Scientist: The surface this nanobody covers on its target, a bacterial metalloprotease, is mostly one face of a helix, with nonpolar, polar and charged side chains close together.

Target: MRISFERTGGFAGISKKKTFDTATLPPNEAQELLRLVEAADLFELPEQITSFNPQSDRFQYKVTVEDSGTQHTVTLSEVALPGTLRPLIEWLNKSRT

Starting nanobody: EVQLVESGGGLVQPGGSLRLSCTASGMTLSNRFVGWYRQAPGNQRELAATISRRGVTLYADSVKGRFTISRDKNTVYLQMNSLKPEDTAVYYCHLLVFSRDDYKYDYWGQGTQVTVSS

Predicted starting complex, target first:
Amino acid sequence: MRISFERTGGFAGISKKKTFDTATLPPNEAQELLRLVEAADLFELPEQITSFNPQSDRFQYKVTVEDSGTQHTVTLSEVALPGTLRPLIEWLNKSRT
Amino acid sequence: EVQLVESGGGLVQPGGSLRLSCTASGMTLSNRFVGWYRQAPGNQRELAATISRRGVTLYADSVKGRFTISRDKNTVYLQMNSLKPEDTAVYYCHLLVFSRDDYKYDYWGQGTQVTVSS
């Protein structure tokens, strides 16, 4: 399973991009990533999760999961971040890879 | 209440094979997040293999290429080939269930002993 993570926006305007592959991660890290993807139910989330408030200037996140030829992308604004997705976003954001 | 039952453990010579099975009371495991963990005496419980709800598999480096996790409608299996003395442990089935309210529940079986000795 491959995960692509992109964060854009915020006051500084800094873009962050990361890619993760469960086949190359240490096994305990791969297990945690897989657990977080399963907890978020990422394949069943809408492709767009956004706030309709243009006055909010927060991060935007783009998460792409690829597994066995199946690909799903979720694009979301930080202010609309579902509670089940938050642990995954935080893990991806703090990871050094 | 979910209860996990492991079976298929036993005594085997080095280089031998065993197949472990895990079933759950009152449910199937066909689309569940299930793992096999093992614990040798004096050690912490460690991951051996995992299968996700979507069928993604993970293996500890120590078992990769020798162990295979699989499932059918009712049962999760661990096929253990080319067994070594260091594979001697109690093997536990682990079920992770997600709910909207709690994110997860952990269920553990009572374990099955695997002994690799000449």

How are swaps in this binder judged?

Colleague: Each swap's effect is inferred from how a model that predicts structures scores the interface, so structures and outcomes alike are computed, not measured. Every trial builds on the running best and is compared with it.

Scientist: What does K to F at position 104, in the binder's CDR3 loop, do?

Colleague: Predicted binding is reduced. K104 sits near the target's R35, positive beside positive. Phenylalanine removes that charge, yet the binder can no longer be placed confidently, so removing the repulsion this way is apparently not enough.

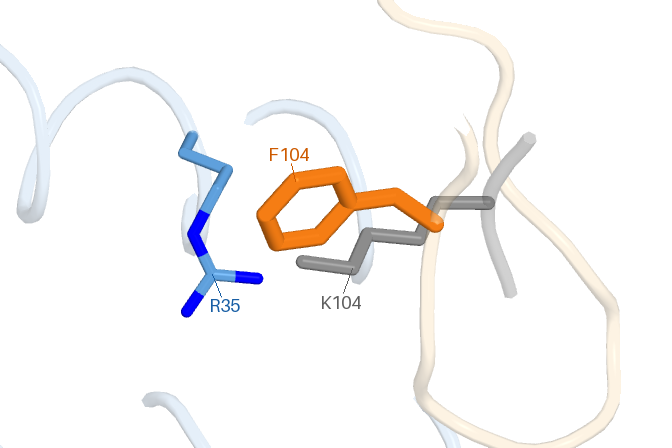
K to F at position 104 beside target R35, with the old side chain gray, the new one orange and target residues blue. Each close-up shows one of several predicted models, with close polar atoms joined by dashes; a bond that most other predictions lack is treated as absent in the text.

Scientist: And Y to D at position 103, next door?

Colleague: It is inferior by the score. Y103 has no consistent target contact, yet with aspartate the binding orientation becomes uncertain. The contacts don't explain this.

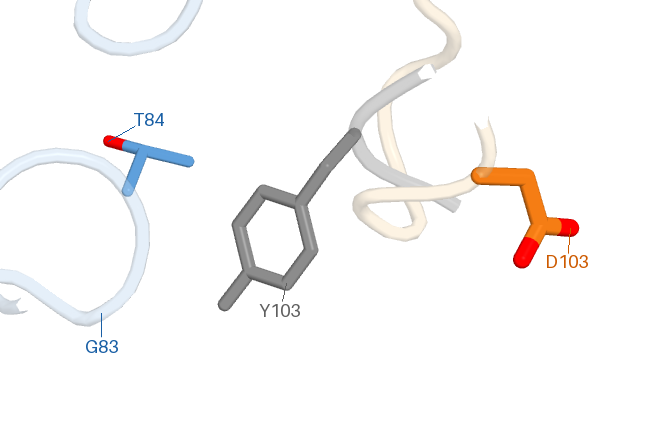
Y to D at position 103, with target G83 and T84.

Scientist: What about F to Q at position 33, in CDR1?

Colleague: Predicted binding is about unchanged. F33 lies against the target helix at Q31, L34, R35 and E38. With glutamine the binder docks differently, and Q33 hydrogen-bonds to target T84, so this doesn't show that an amide can do the ring's job. F33 stays.

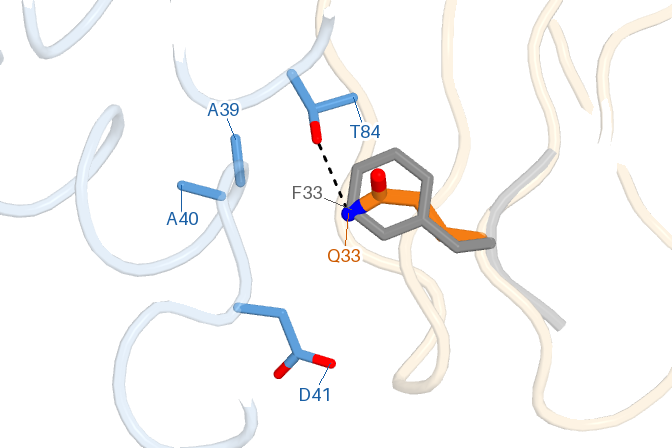
F to Q at position 33, the old binder laid onto the new pose, with target A39, D41 and T84.

Scientist: How does R to L at position 53, in CDR2, fare?

Colleague: Predicted affinity is lower. R53 forms salt bridges with target E38 and D41 and hydrogen-bonds to the E38 backbone. A leucine side chain can do neither, probably explaining why no reliable placement emerges.

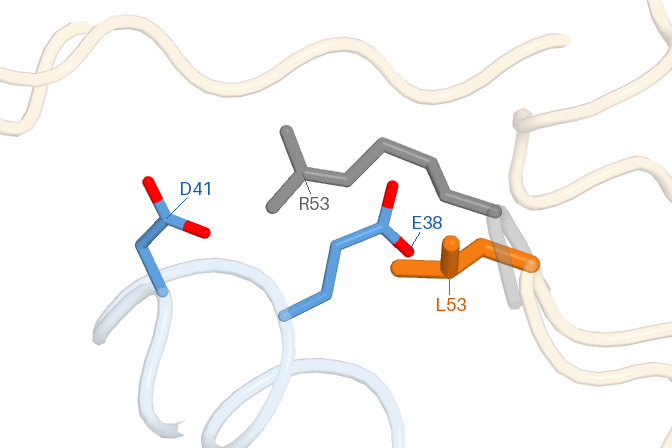
R to L at position 53, with target E38 and D41.

Scientist: Suppose F to Y at position 33 comes with L to V at positions 58 and 96?

Colleague: The combination is computed to be unfavorable, and its docking is uncertain. Binder L58 rests on target A30, Q31 and L34, and binder L96 on target R35. Valines may fall short of the helix, or the added hydroxyl may fit poorly, but no swap can be singled out.

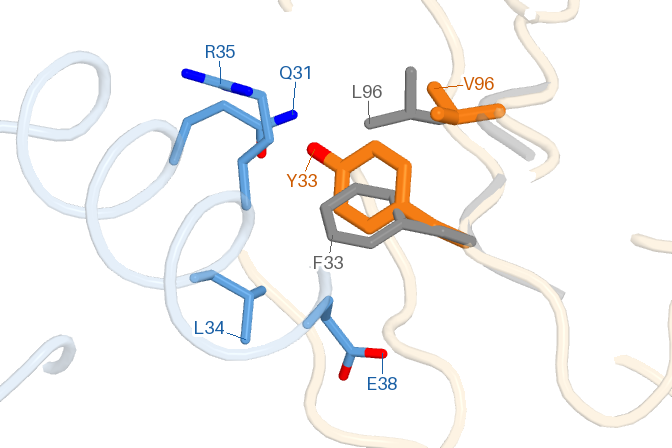
F to Y at position 33 and L to V at position 96, laid onto the earlier pose, with target Q31, L34, R35 and E38.

Scientist: And L to Y at position 58, F to Y at position 98 and K to R at position 104?

Colleague: The predicted effect is negative, with no dependable pose. F98, in CDR3, lies against target E38 and A39. Both tyrosines add bulk and polarity to existing contacts, while arginine keeps a positive charge near target R35. Any of these could contribute.

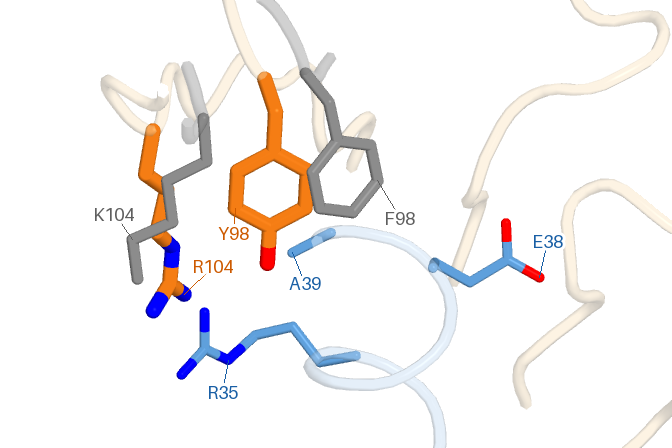
K to R at position 104 and F to Y at position 98, laid onto the earlier pose, with target R35, E38 and A39.

Scientist: What happens with R to K at position 53?

Colleague: Predicted binding is reduced. Lysine keeps the charge, yet the binder finds no clear placement. Arginine's broad guanidinium group may span target E38 and D41 in a way that lysine's single amine cannot.

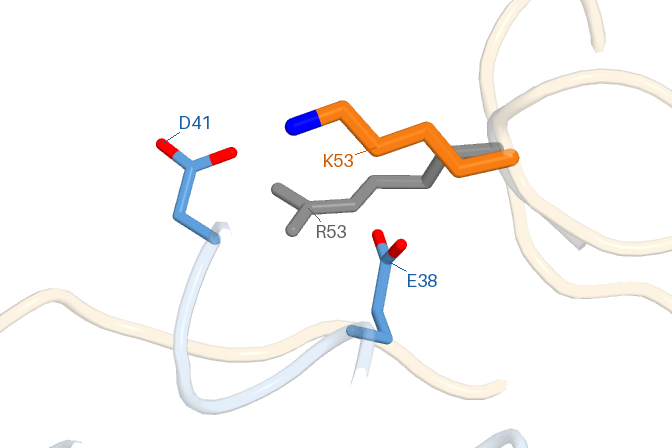
R to K at position 53, with target E38 and D41.

Scientist: And L to I at position 58, in CDR2?

Colleague: It is superior by the score and replaces the starting design as the running best. Leucine touches target A30, Q31 and L34, whereas isoleucine touches P27, A30 and L34. It is just as large and nonpolar but branches nearer the backbone, which may suit this end of the helix.

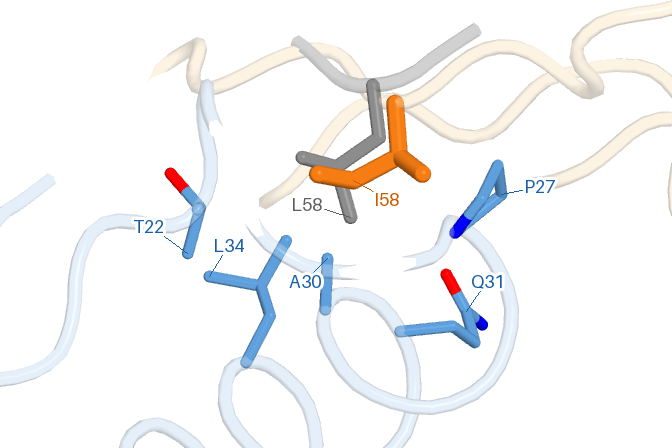
L to I at position 58, with target P27, A30, Q31 and L34.

Scientist: What does D to G at position 102, in CDR3, do?

Colleague: Predicted affinity is about the same. D102 touches target T84, while G102, in a different docking arrangement, makes a backbone-to-backbone hydrogen bond with the target's T50. The running best keeps its aspartate.

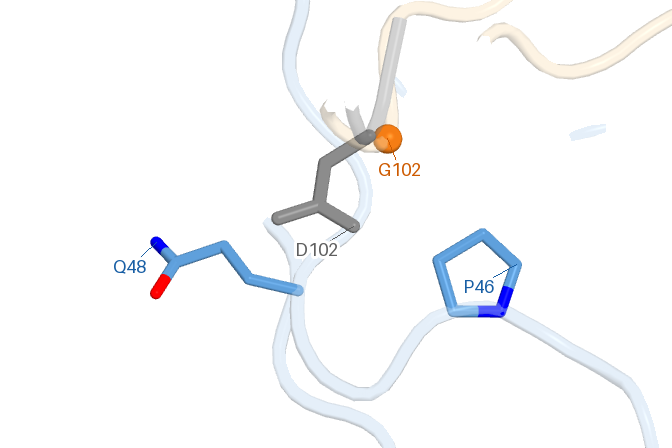
D to G at position 102, the old binder laid onto the new pose, with target P46 and Q48.

Scientist: How about S to L at position 52, in CDR2?

Colleague: Predicted binding is greatly reduced. The small, polar serine sits against target L34 and E38, and with leucine the pose becomes unreliable. A branched hydrocarbon may be a poor neighbor for that glutamate.

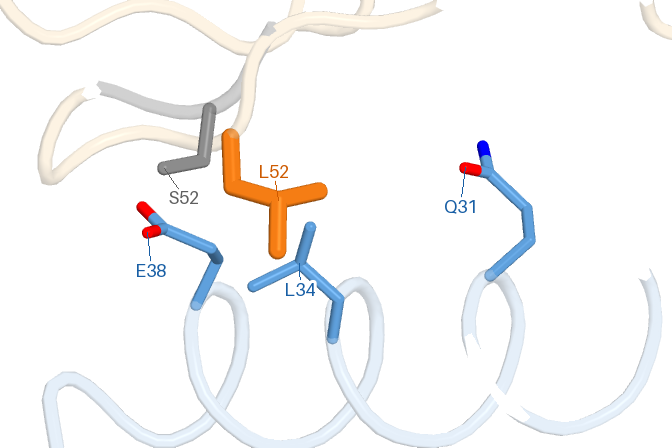
S to L at position 52, laid onto the earlier pose, with target Q31, L34 and E38.

Scientist: And S to T at position 99, in CDR3?

Colleague: The predicted effect is roughly neutral. Neither residue keeps a contact with the target. Binder K104 now leans on target R35, to no evident benefit, and the swap is not kept.

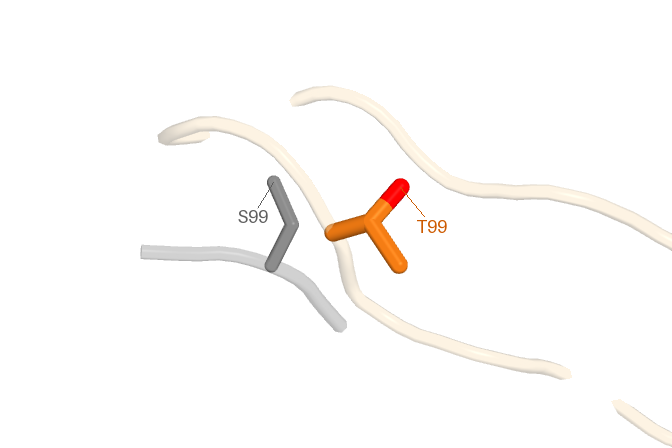
S to T at position 99, with no target residue close enough to draw.

Scientist: What of R to Y at position 54, V to M at position 56 and K to L at position 104?

Colleague: That variant is far inferior by the score and cannot be placed with confidence. In CDR2, R54 rests on target F43 and forms a salt bridge with target D67, while V56 touches target M1 and L34. Losing the bridge or crowding the valine's site could be costly, but neither is separable from the leucine at 104.

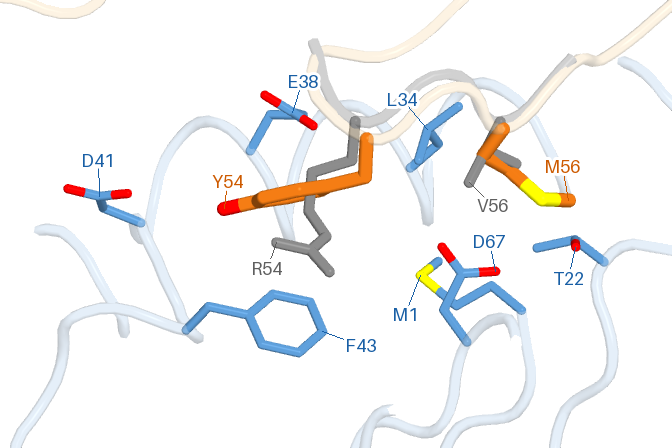
V to M at position 56 and R to Y at position 54, with target M1, L34, F43 and D67.

Scientist: How does K to E at position 104 fare?

Colleague: Predicted affinity is higher, and E104 joins I58 in the running best. Lysine puts a like charge beside target R35, whereas glutamate lies against it and forms a salt bridge. That attraction, which phenylalanine, arginine and leucine cannot offer, probably explains the gain, although binder S52 loses touch with target E38.

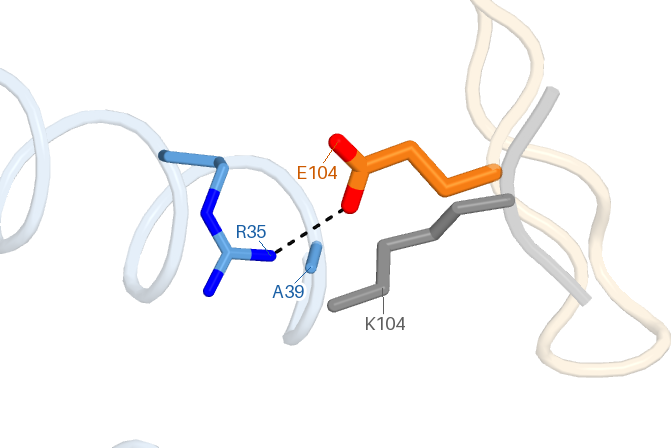
K to E at position 104, with target R35 and A39.

Scientist: And S to Y at position 52, V to E at position 97 and D to G at position 102?

Colleague: Predicted binding is greatly improved, and all three are carried forward. Where serine touches only target L34, Y52 covers M1, L34 and E38 and hydrogen-bonds to E38. In CDR3, position 97 has no consistent contact before or after, and G102 only grazes target T84, which the aspartate lay against. Tyrosine offers the most visible explanation, but this trial doesn't isolate it.

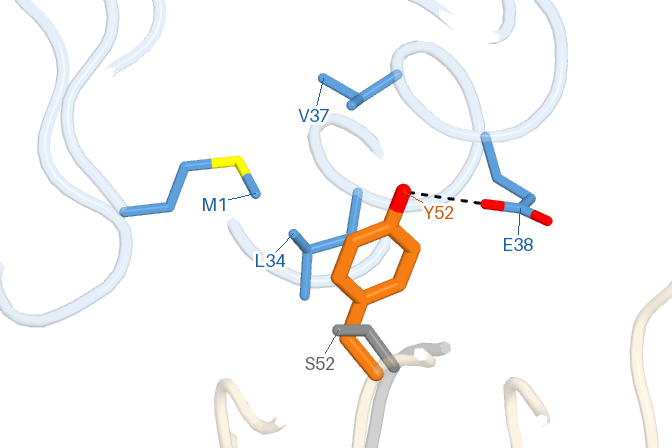
S to Y at position 52, with target M1, L34, V37 and E38.

Scientist: What about T to D at position 50, I to F at position 58 and F to V at position 98?

Colleague: Together they are computed to be strongly unfavorable. Binder T50 hydrogen-bonds to target Q31, while I58 and F98 hold opposite ends of the helix. The variant docks elsewhere, with D50 and F58 near target G83 and T84, and V98 on target I49. Disturbing these helix contacts together probably dislodges it.

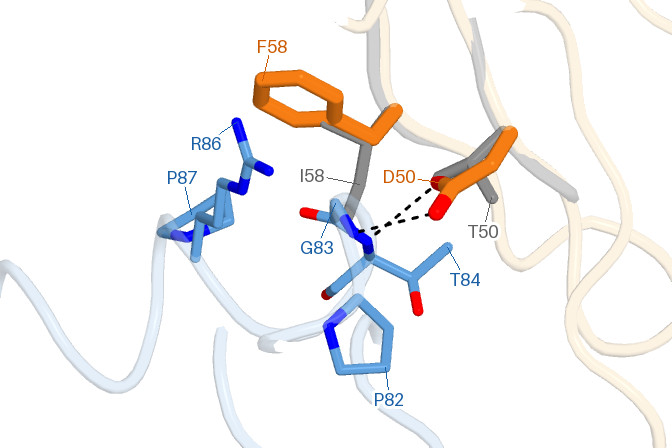
I to F at position 58 and T to D at position 50, the old binder laid onto the new pose, with target G83, T84 and P87.

Scientist: What does R to D at position 53 do?

Colleague: Predicted affinity is much lower, and no trustworthy pose remains. Aspartate gives up the salt bridges to target E38 and D41 and would presumably repel both.

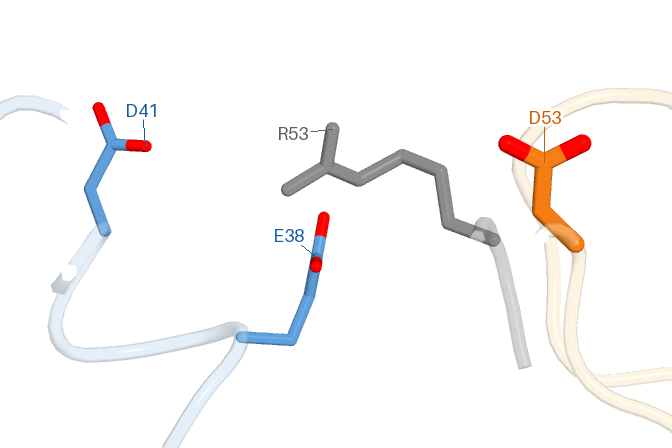
R to D at position 53, with target E38 and D41.

Scientist: And Y to F at position 52?

Colleague: The predicted effect is strongly negative. Only a hydroxyl is removed, but the hydrogen bond to target E38 goes, and the ring touches target Q31 and L34 instead of M1, L34 and E38. Binder F33 loses target Q31 and L34, and binder I58 also loses Q31. The hydroxyl seems to hold the ring where it complements its neighbors, which fits leucine's poor showing here too.

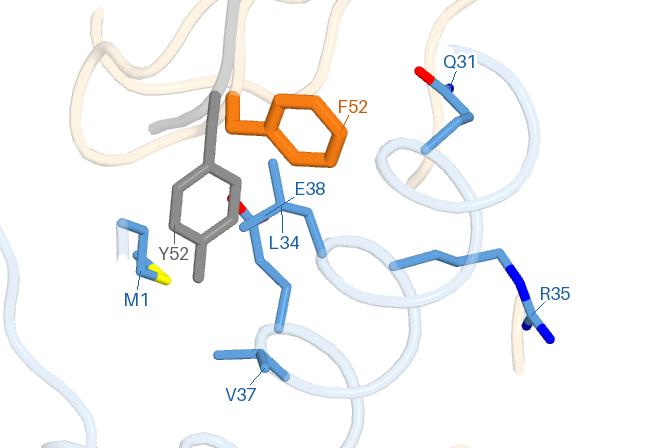
Y to F at position 52, with target M1, Q31, L34 and E38.

Scientist: How about F to R at position 33?

Colleague: It is far inferior by the score. F33 covers target Q31, L34 and E38, and with arginine the docking is unresolved. The flexible, charged chain probably replaces the ring's packing poorly and may be repelled by target R35.

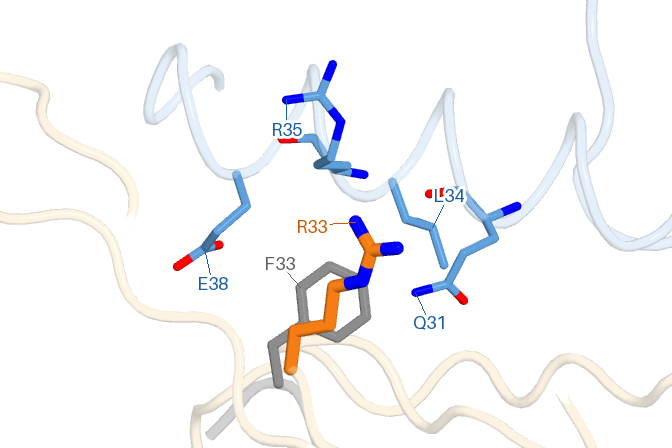
F to R at position 33, laid onto the earlier pose, with target Q31, L34, R35 and E38.

Scientist: Which design is best overall?

Colleague: The one carrying Y52, I58, E97, G102 and E104. Its predicted binding is greatly improved over the start, and its interface is modelled with confidence.

Final nanobody: EVQLVESGGGLVQPGGSLRLSCTASGMTLSNRFVGWYRQAPGNQRELAATIYRRGVTIYADSVKGRFTISRDKNTVYLQMNSLKPEDTAVYYCHLLEFSRDGYEYDYWGQGTQVTVSS

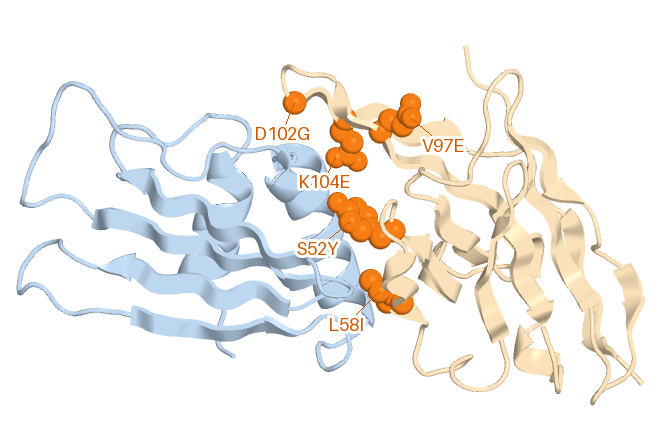
The final complex, target pale blue and binder pale orange, with side chains that differ from the start as orange spheres.

Scientist: So what does this target want from a binder?

Colleague: The predictions favor nonpolar cover around the target's L34, with a ring at binder position 33 and isoleucine at 58. They also favor specific partners for the nearby charges: tyrosine at 52 to hydrogen-bond with target E38, arginine at 53 to bridge target E38 and D41, and glutamate at 104 for target R35. Binder T50, R54 and F98 contact target Q31, D67 and A39 respectively, but are changed only in combinations, so their requirements are less certain.

The predictions disfavor leucine or phenylalanine at 52, arginine at 33, aspartate at 103, phenylalanine or a positive charge at 104, and every replacement tried for R53, even lysine.